The target is an anti-sigma factor antagonist from Chloroflexota, possibly one domain of a longer protein: MIEIDVKQEDKVTIVELHGRLDSEGARKVRDELMPVAEAGSRVLLDMSDVDYMSSAGLRVLVMFYRKVDATAGAIVMTGLNQRIRDVMEMTGFLDFFSTSETREEALQALKS
The starting binder is a nanobody, numbered, like the target, sequentially from the first residue shown: EVQLVESGGGLVQAGGSLRLSCVASGITSSSDYLAWYRQPPGNERDWVATIYGDKTAYADSVKGRFTVSRDNAKNTLYLQMNSLEPEDTATYYCWDLYTEIWGQGTLVTVSS

The predicted pose of the binder on its target:
């Protein structure tokens, strides 16, 4: 099961995901993060505590990214482990995200 | 309203071939990311193959056997499936990232 923490740091909305982004987790992400996407938020998506991602999970992340982008927001993803990064790259979905190696780099990108 | 309609499924013996089609209908624009997924009985939908821009990508389990292509003038996505194996048995769906729409699926059954 995925757990979702949302907090504000200055103008940046920090979304931390914890656990498994499976089919059930994807539904939770869709339901709980849509207000963030619709607000035109500048989003740091921290994936460092995500240890599994299904096809459904990946699709909901791309949908979330697109909704943030459509509202003139910004999103940077950080903390991908290598296995998840490889899956995102293999499917072509990684091309849709801005990523950074560290949380600090992501914050800096979103503050400018 | 946009709809995706898959066709071309059926019963085939192991080692055989099938070509699946997915036709977009309704008011739509071309999508830059179109994918095939499959759902084996009792399982989640898993990614199979994608075409995005001038690139294609495939799940490891189908590399070398499946080919994805598209005809943008006809709004049609294709999946050529060769050297079919019993584990390829599934309902195959097309998915369009930009509209987030699924087709109704077409059943492929591969017998030993």
């Amino acid at each position: 099961m995925i757990e979702i923490d949302v907090k504000q740091e200055d103008k940046v909305t920090i979304v931390e995901l914890h656990g498994r982004l499976d089919s059930e987790g994807a539904r939770k992400v869709r339901d709980e993060l849509m207000p963030v996407a619709e607000a035109g938020s500048r989003v740091l998506l921290d994936m460092s505590d995500v240890d599994y991602m299904s096809s459904a999970g990946l699709r909901v992340l791309v949908m979330f990214y697109r909704k943030v982008d459509a509202t003139a927001g910004a999103i940077v993803m950080t903390g991908l482990n290598q296995r998840i990064r490889d899956v995102m790259e293999m499917t072509g979905f990684l091309d849709f995200f801005s990523t950074s190696e560290t949380r600090e780099e992501a914050l800096q990108a979103l503050k400018s | 309203e946009v709809q995706l309609v898959e066709s071309g499924g059926g019963l085939v013996q192991a080692g055989g071939s099938l070509r699946l089609s997915c036709v977009a209908s309704g008011i739509t624009s071309s999508s830059d990311y179109l994918a095939w997924y499959r759902q084996p009985p009792g399982n989640e939908r898993d990614w199979v193959a994608t075409i995005y821009g001038d690139k294609t990508a495939y799940a490891d389990s189908v590399k070398g056997r499946f080919t994805v292509s598209r005809d943008n003038a006809k709004n049609t996505l294709y999946l050529q499936m060769n050297s079919l194996e019993p584990e390829d048995t599934a309902t195959y769906y097309c998915w369009d990232l930009y509209t987030e729409i699924w087709g109704q699926g077409t059943l492929v059954t591969v017998s030993s």
All structures and effects described here came from a prediction model's view of the interface, and none has been confirmed by experiment.

The first variant carried two swaps in CDR2 of the nanobody, Y52→R + A57→F. In the starting design, the template here, Y52 packed against the target's G92, while A57 only grazed the target's M90. Together the swaps were predicted to stabilize the complex, and the variant became the new template. R52 formed a hydrogen bond to the backbone of G92 and a salt bridge with the target's D95, and it also lay against F96. F57 covered M90, T91 and G92. Two older salt bridges disappeared, binder K55 with D95 and binder E100 with the target's R66. A positive charge facing D95 and a larger apolar surface at 57 probably both suited the site, but the pair was not separated, so neither swap can claim the gain.

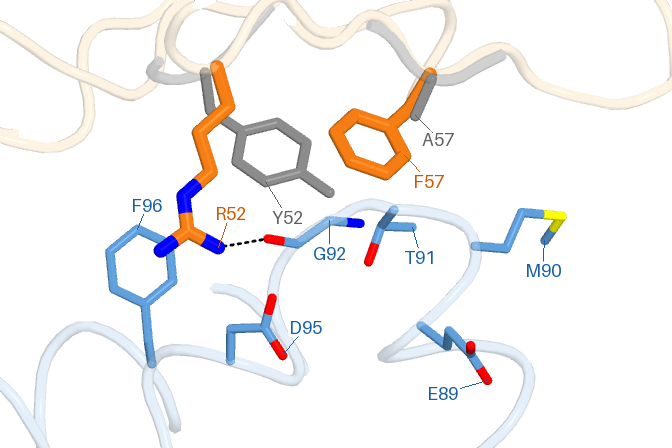
Close-up of Y52→R + A57→F near the target's G92, D95 and F96, with the old side chains in gray, the new ones in orange and the target's residues in blue. The close-ups each come from a single predicted structure, whose polar contacts are dashed; some don't hold up in repeat predictions, and the text doesn't count them.

Next came Y33→W, in CDR1. The template's Y33 used its side chain to hydrogen-bond to the backbone of the target's T91 and packed against G92, F93 and F96. This variant was predicted to destabilize the complex, and the template stayed as it was. W33 kept all three packing contacts but not the hydrogen bond; the binder's T50 now made one to the T91 backbone instead, and R52 lost its contact with F96. With so much packing preserved, the contacts do not settle the matter, though the greater bulk of tryptophan may have fitted less well.

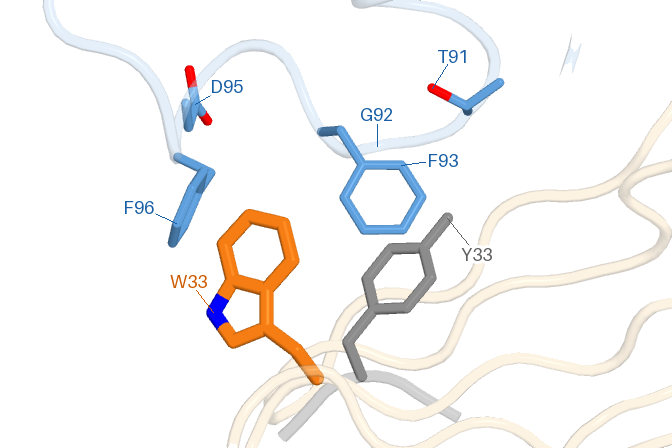
Close-up of Y33→W beside the target's G92, F93 and F96.

W95→E changed a CDR3 residue whose broad ring system packed against the target's R59 and F93. The variant was predicted to destabilize the complex strongly, and the template was kept. The model could not place E95 dependably, so its contacts cannot be read. One likely reason is the loss of the large aromatic surface that had covered F93; any attraction between the new negative charge and R59 evidently did not make up for it.

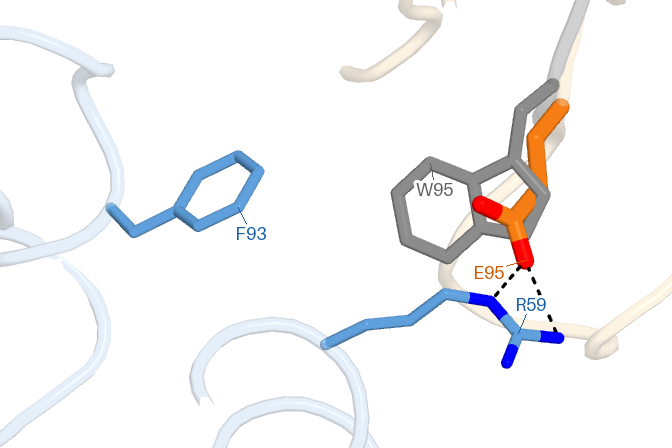
Close-up of W95→E beside the target's R59 and F93.

In E100→L, also in CDR3, the swap replaced a charged side chain that packed against the target's M63 and, since the CDR2 changes, no longer formed a salt bridge with R66. The variant was predicted to stabilize the complex, and L100 joined R52 and F57 in the template. L100 reached V62 and R66 as well as M63. Elsewhere, Y33 moved its hydrogen bond from the backbone of T91 to that of G92 and gave up F93, while T50 bonded to the T91 backbone and packed on F93. The backbone hydrogen bond from the binder's W47 to the target's S55 was lost. An uncharged, apolar side chain probably suited V62 and M63 better than a carboxylate did.

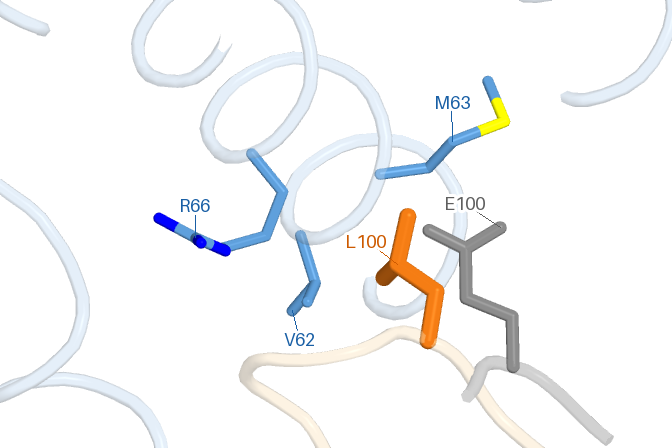
Close-up of E100→L beside the target's V62, M63 and R66.

The same position was then changed again, by L100→D, which put a short, negatively charged side chain where leucine had been touching V62, M63 and R66. The complex was predicted to be strongly destabilized, and L100 remained in the template. D100 held on to M63 alone. Y33 returned to the T91 backbone and to F93, W47 gained packing on M90, and T50 lost both its hydrogen bond and its contact with F93. The aspartate probably offered too little apolar surface for V62 and M63, and the model showed no salt bridge to R66 in return.

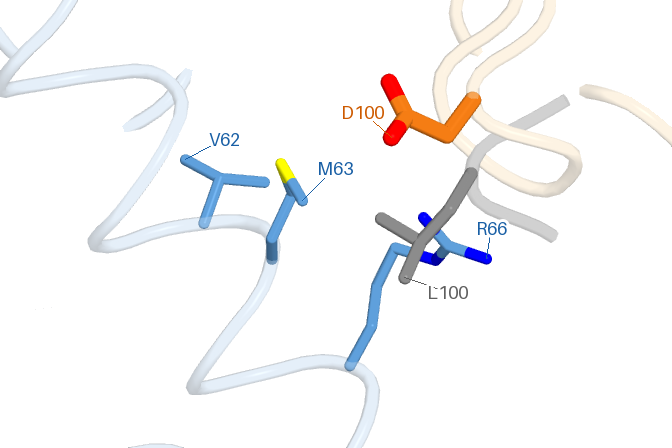
Close-up of L100→D beside the target's V62, M63 and R66.

T50→F turned to a small polar residue in CDR2. In the template, the T50 side chain hydrogen-bonded to the backbone of T91 and packed against F93. This variant, too, was predicted to destabilize the complex strongly, leaving the template unchanged. F50 had no reliable placement, so no new contacts can be described. Phenylalanine is much larger and cannot form the hydrogen bond that threonine made, and either difference could have contributed.

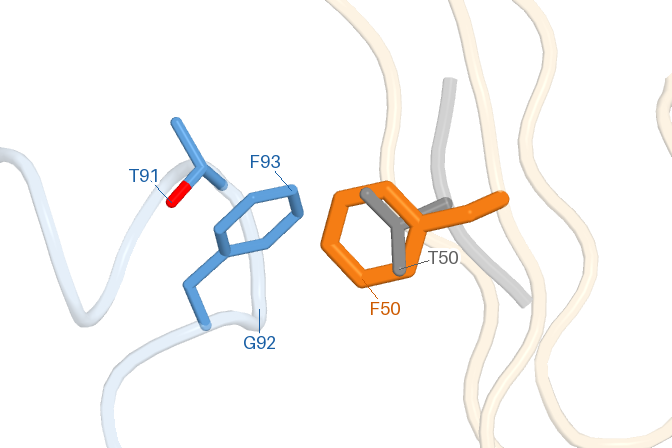
Close-up of T50→F, laid onto the earlier design's pose, near the target's T91, G92 and F93.

Y33→S cut the CDR1 side chain down to a small hydroxyl-bearing group. At this stage, Y33 hydrogen-bonded to the G92 backbone and packed on G92 and F96. A strong destabilization was predicted, and the template was retained. S33 made no lasting contact with the target. W47 regained its backbone hydrogen bond to S55 and F57 touched M90, but L97 and L100 both drew away from V62. The likeliest cause is the missing aromatic surface, which serine is too small to replace.

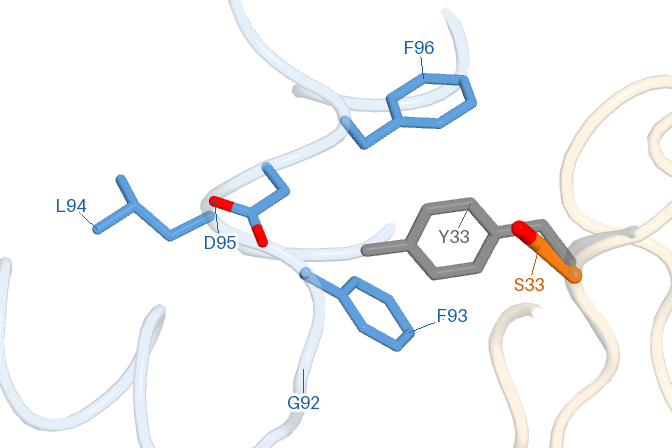
Close-up of Y33→S near the target's G92, F93 and F96.

F57→Y added only a hydroxyl to the CDR2 ring that packed on T91 and G92. For so small a chemical change the predicted effect was large: the complex was strongly destabilized, and F57 stayed in the template. The model found no trustworthy position for Y57, so the contacts cannot explain the result. It may be that the added polar group was poorly accommodated.

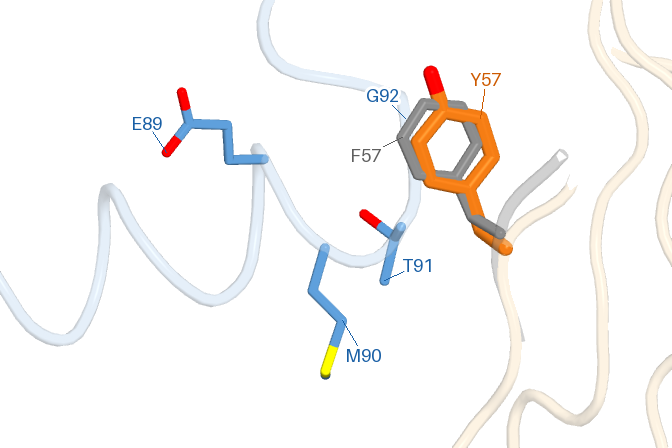
Close-up of F57→Y near the target's M90, T91 and G92.

Another variant paired Y33→H + Y98→L, joining CDR1 and CDR3. In the template, Y33 touched G92 and F96 and hydrogen-bonded to the G92 backbone; Y98 gave R66 a hydrogen bond from its own backbone and packed its side chain on R66 and F96. The pair was predicted to destabilize the complex strongly, and neither swap was kept. Neither new side chain was placed with confidence. Both swaps removed a tyrosine ring from the neighborhood of F96, which may have mattered, but this variant alone could not divide the blame.

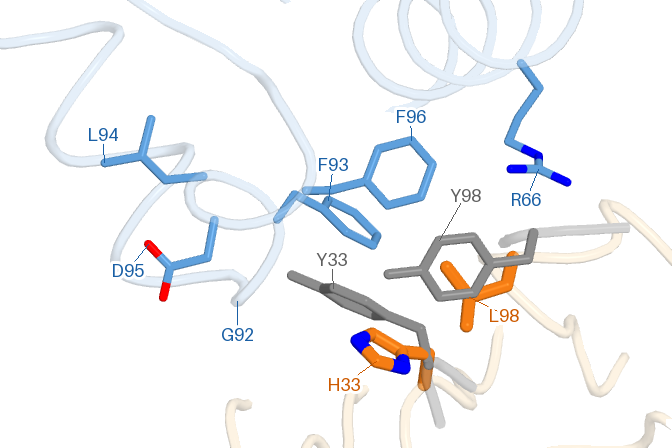
Close-up of Y33→H + Y98→L near the target's R66, G92 and F96.

Y33→H was then made alone, in place of the same tyrosine with its contacts to G92 and F96. It was predicted to destabilize the complex, though less severely than the pair had, and the template did not change. H33 hydrogen-bonded to D95 but packed on neither G92 nor F96. R52 gained packing on D95, and L100 lost V62. The smaller, more polar ring probably covered the apolar surface less well. The gap between this variant and the pair suggests that Y98→L added a cost of its own.

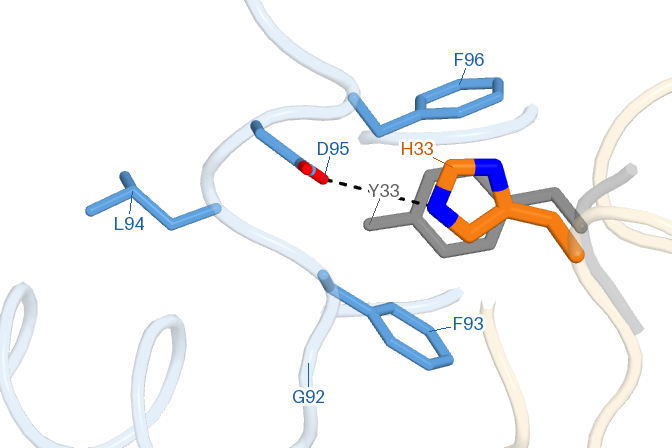
Close-up of Y33→H near the target's G92, D95 and F96.

Y33→R placed a long, positively charged side chain at the same CDR1 site, again replacing the tyrosine that met G92 and F96. The variant was predicted to destabilize the complex, and Y33 stayed. R33 settled into no steady contact, even with D95 nearby. W47 recovered its backbone hydrogen bond to S55 and F57 met M90, while L100 lost V62. A charged, non-aromatic chain was probably a poor substitute for a ring against F96.

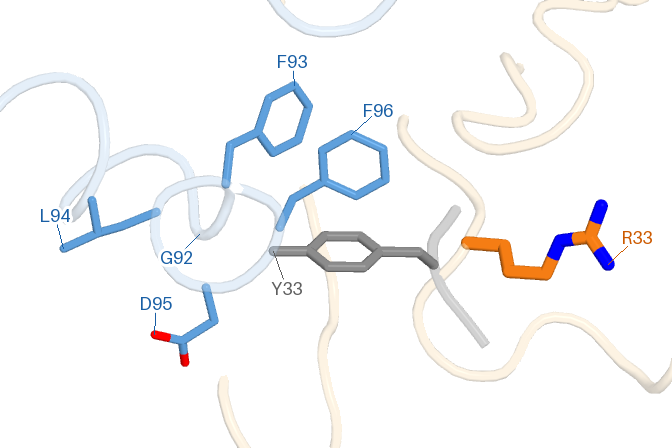
Close-up of Y33→R near the target's G92, D95 and F96.

With Y33→N, the ring that had packed on G92 and F96 gave way to a short, polar amide. The predicted destabilization was strong, and the template was left alone. N33 made only slight contact with F96. The side effects resembled those of arginine, with W47 bonding to S55 through its backbone, F57 reaching M90 and L100 leaving V62, but here W95 also lost F93. Asparagine probably had too little apolar surface for this site.

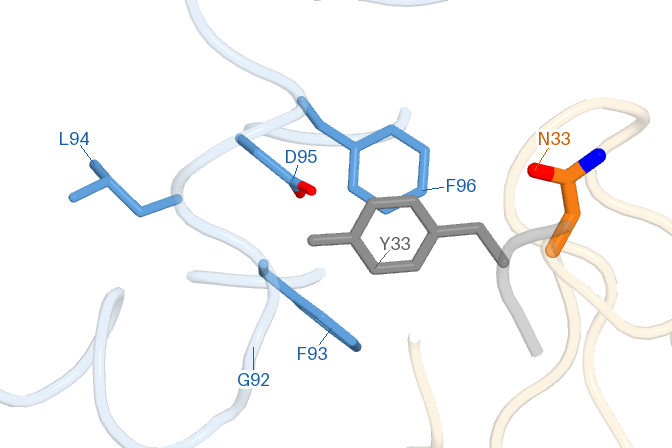
Close-up of Y33→N near the target's G92, F93 and F96.

W95→L returned to CDR3, where the template's tryptophan now packed on V62 as well as R59 and F93. Once more the complex was predicted to be strongly destabilized, and W95 was kept. L95 could not be positioned reliably. Leucine is apolar, so a loss of greasy character is not the obvious explanation; its smaller size and lack of an aromatic ring are likelier ones.

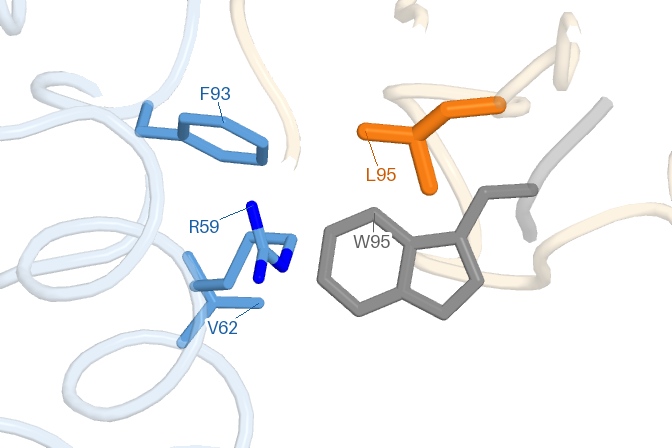
Close-up of W95→L near the target's R59, V62 and F93.

Y98→W enlarged a CDR3 ring that packed on R66 and F96 while the residue's backbone hydrogen-bonded to R66. This variant was predicted to destabilize the complex strongly, so the template kept Y98. W98 preserved the backbone hydrogen bond, but its side chain no longer packed on R66 or F96. Y33 lost its hydrogen bond to G92, and L100 lost V62. The bulkier ring system probably did not fit the space that tyrosine had filled.

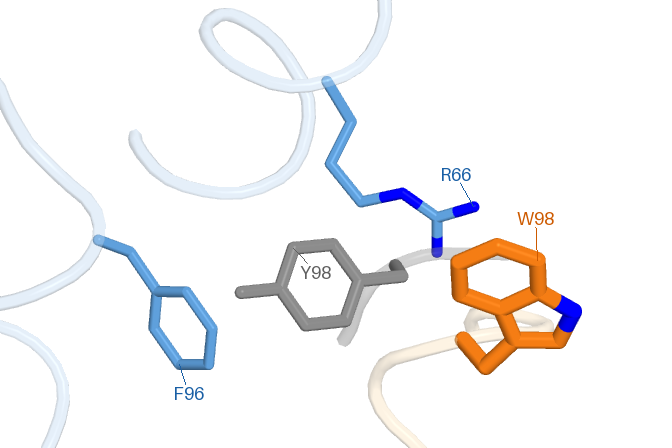
Close-up of Y98→W near the target's R66 and F96.

A35→P altered a small CDR1 residue that came only marginally close to F93. The complex was predicted to be destabilized, and A35 remained. P35 did pack on F93, W47 regained its backbone bond to S55, and R52 packed on D95. Against this, T50 and W95 both lost F93, and Y33 lost G92. The larger side chain may have gained its own contact at its neighbors' expense.

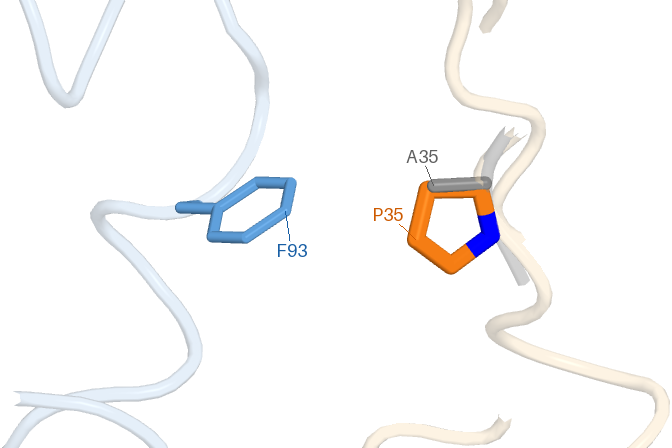
Close-up of A35→P beside the target's F93.

Y33→F removed just the hydroxyl from the CDR1 tyrosine, and with it the group that had hydrogen-bonded to the G92 backbone; the ring had packed on G92 and F96. The variant was predicted to stabilize the complex, and F33 entered the template alongside R52, F57 and L100. F33 packed on F93 in addition to G92 and F96, A35 now packed on F93 too, and R52 packed on D95. A fully apolar ring of similar size probably suited the two target phenylalanines, enough to outweigh the lost hydrogen bond.

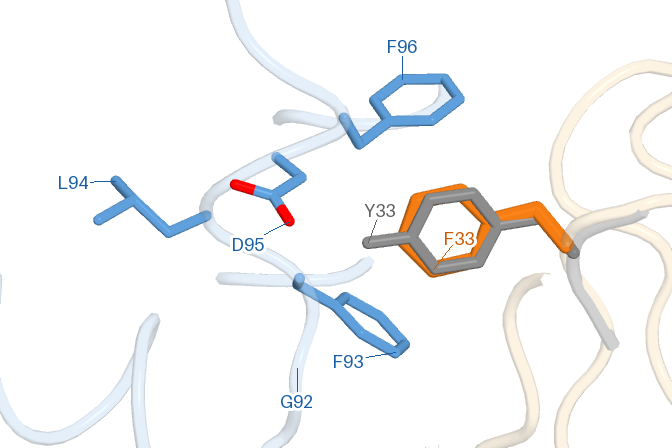
Close-up of Y33→F near the target's G92, F93 and F96.

L34→M exchanged one apolar CDR1 side chain for another at a position with no steady target contact. The predicted stability of the complex was essentially unchanged, and L34 was retained. M34 made no steady contact either, which fits the neutral result.

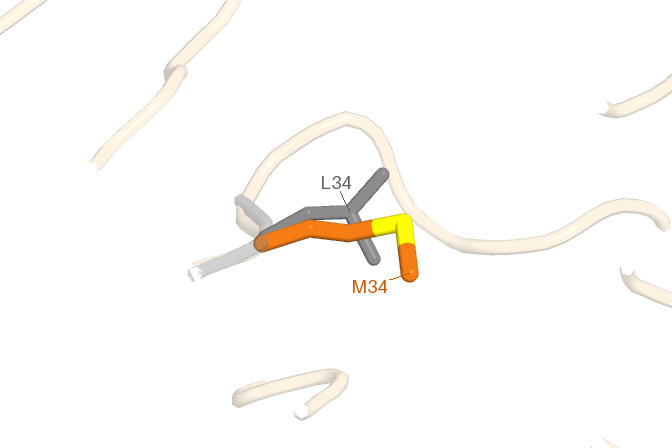
Close-up of L34→M, with no target residue close enough to be drawn.

F33→L + K55→Y combined a CDR1 swap with one in CDR2. The template's F33 packed on G92, F93 and F96, whereas K55 had only a faint contact with D95. The pair was predicted to destabilize the complex strongly, and both original residues stayed. Neither replacement was placed with confidence. Losing the aromatic ring at 33 may have contributed, as may losing the positive charge at 55, but the two were not tested apart.

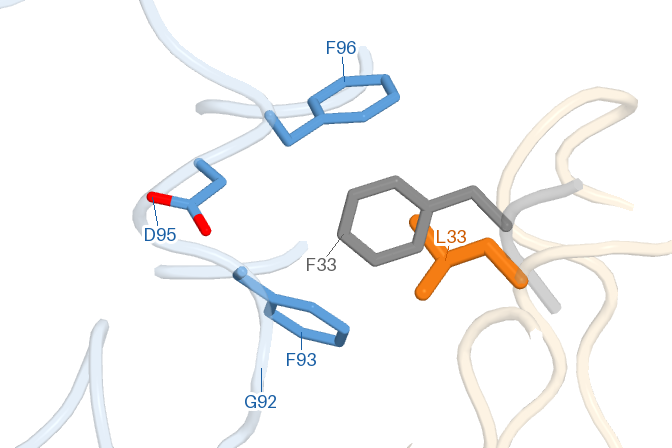
Close-up of the F33→L swap near the target's G92, F93 and F96.

F57→I + L97→I joined CDR2 to CDR3. In the template, F57 packed on T91 and G92, and L97 on V62, F93 and F96. A strong destabilization was predicted, and neither isoleucine was adopted. I57 kept T91 but lost G92; I97 kept both phenylalanines but lost V62. A35 and T50 also lost F93, and L100 lost V62. The change from an aromatic ring to a smaller side chain at 57 and the altered shape at 97 are both plausible causes, and this variant cannot separate them.

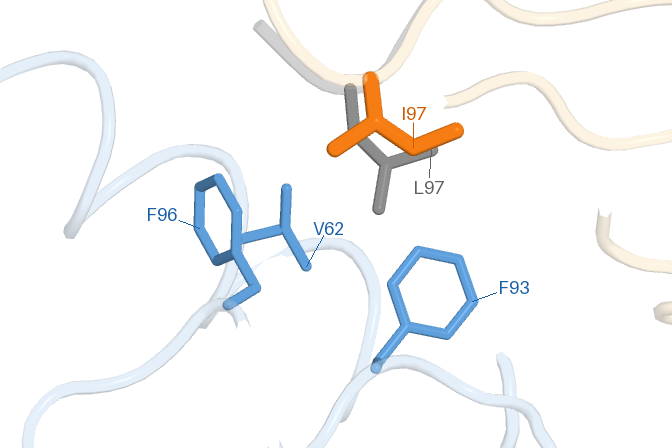
Close-up of the L97→I swap near the target's V62, F93 and F96.

The best design was therefore the template carrying Y33→F, Y52→R, A57→F and E100→L, predicted to bind far more strongly than the starting nanobody, through an interface the model placed with confidence: EVQLVESGGGLVQAGGSLRLSCVASGITSSSDFLAWYRQPPGNERDWVATIRGDKTFYADSVKGRFTVSRDNAKNTLYLQMNSLEPEDTATYYCWDLYTLIWGQGTLVTVSS

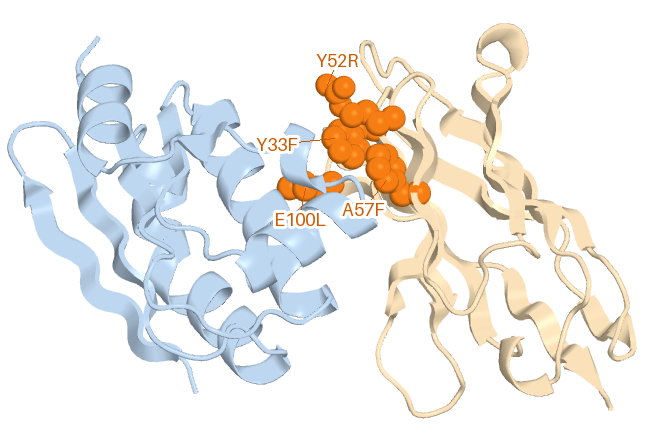
The whole final complex, with the target in pale blue, the binder in pale orange and the side chains that differ from the start as orange spheres.

What this target wanted, according to the predictions, was a mostly apolar and aromatic binder surface over V62, M63, F93 and F96, with a few well-placed polar contacts around it. At position 33 they favored phenylalanine, with tyrosine next; tryptophan, histidine and arginine were worse, and serine and asparagine much worse. Ring shape and size seemed to matter more there than hydrogen bonding. Position 95 called for tryptophan, since neither glutamate nor leucine could stand in for it. Position 98 favored tyrosine over the larger tryptophan, and leucine also looked costly there, though it was tried only beside a histidine at 33.

Position 100 favored leucine over glutamate, and aspartate was much worse, so a negative charge facing V62 and M63 is best avoided, even with R66 close by. Position 50 favored a small threonine, able to hydrogen-bond to the T91 backbone, over a bulky phenylalanine. Position 35 favored alanine over proline. At 57, phenylalanine was strongly preferred to tyrosine; isoleucine looked unsuitable but was tested only together with the change at 97, so the case for leucine at 97 is equally provisional. Arginine at 52 offered a positive charge to D95, but its benefit was never separated from that of F57, and the value of K55 remained unclear.

In the final model, the framework residues Y37, E44, R45, W47 and W102 also touched the target. None of them was varied, so their contacts are reasons for caution rather than proof of importance. For a new binder to this site, the predictions favor keeping the aromatic residues at 33, 57, 95 and 98 and leucine at 100, and avoiding small polar side chains at 33, acidic ones at 95 and 100, and extra bulk at 50 and 98.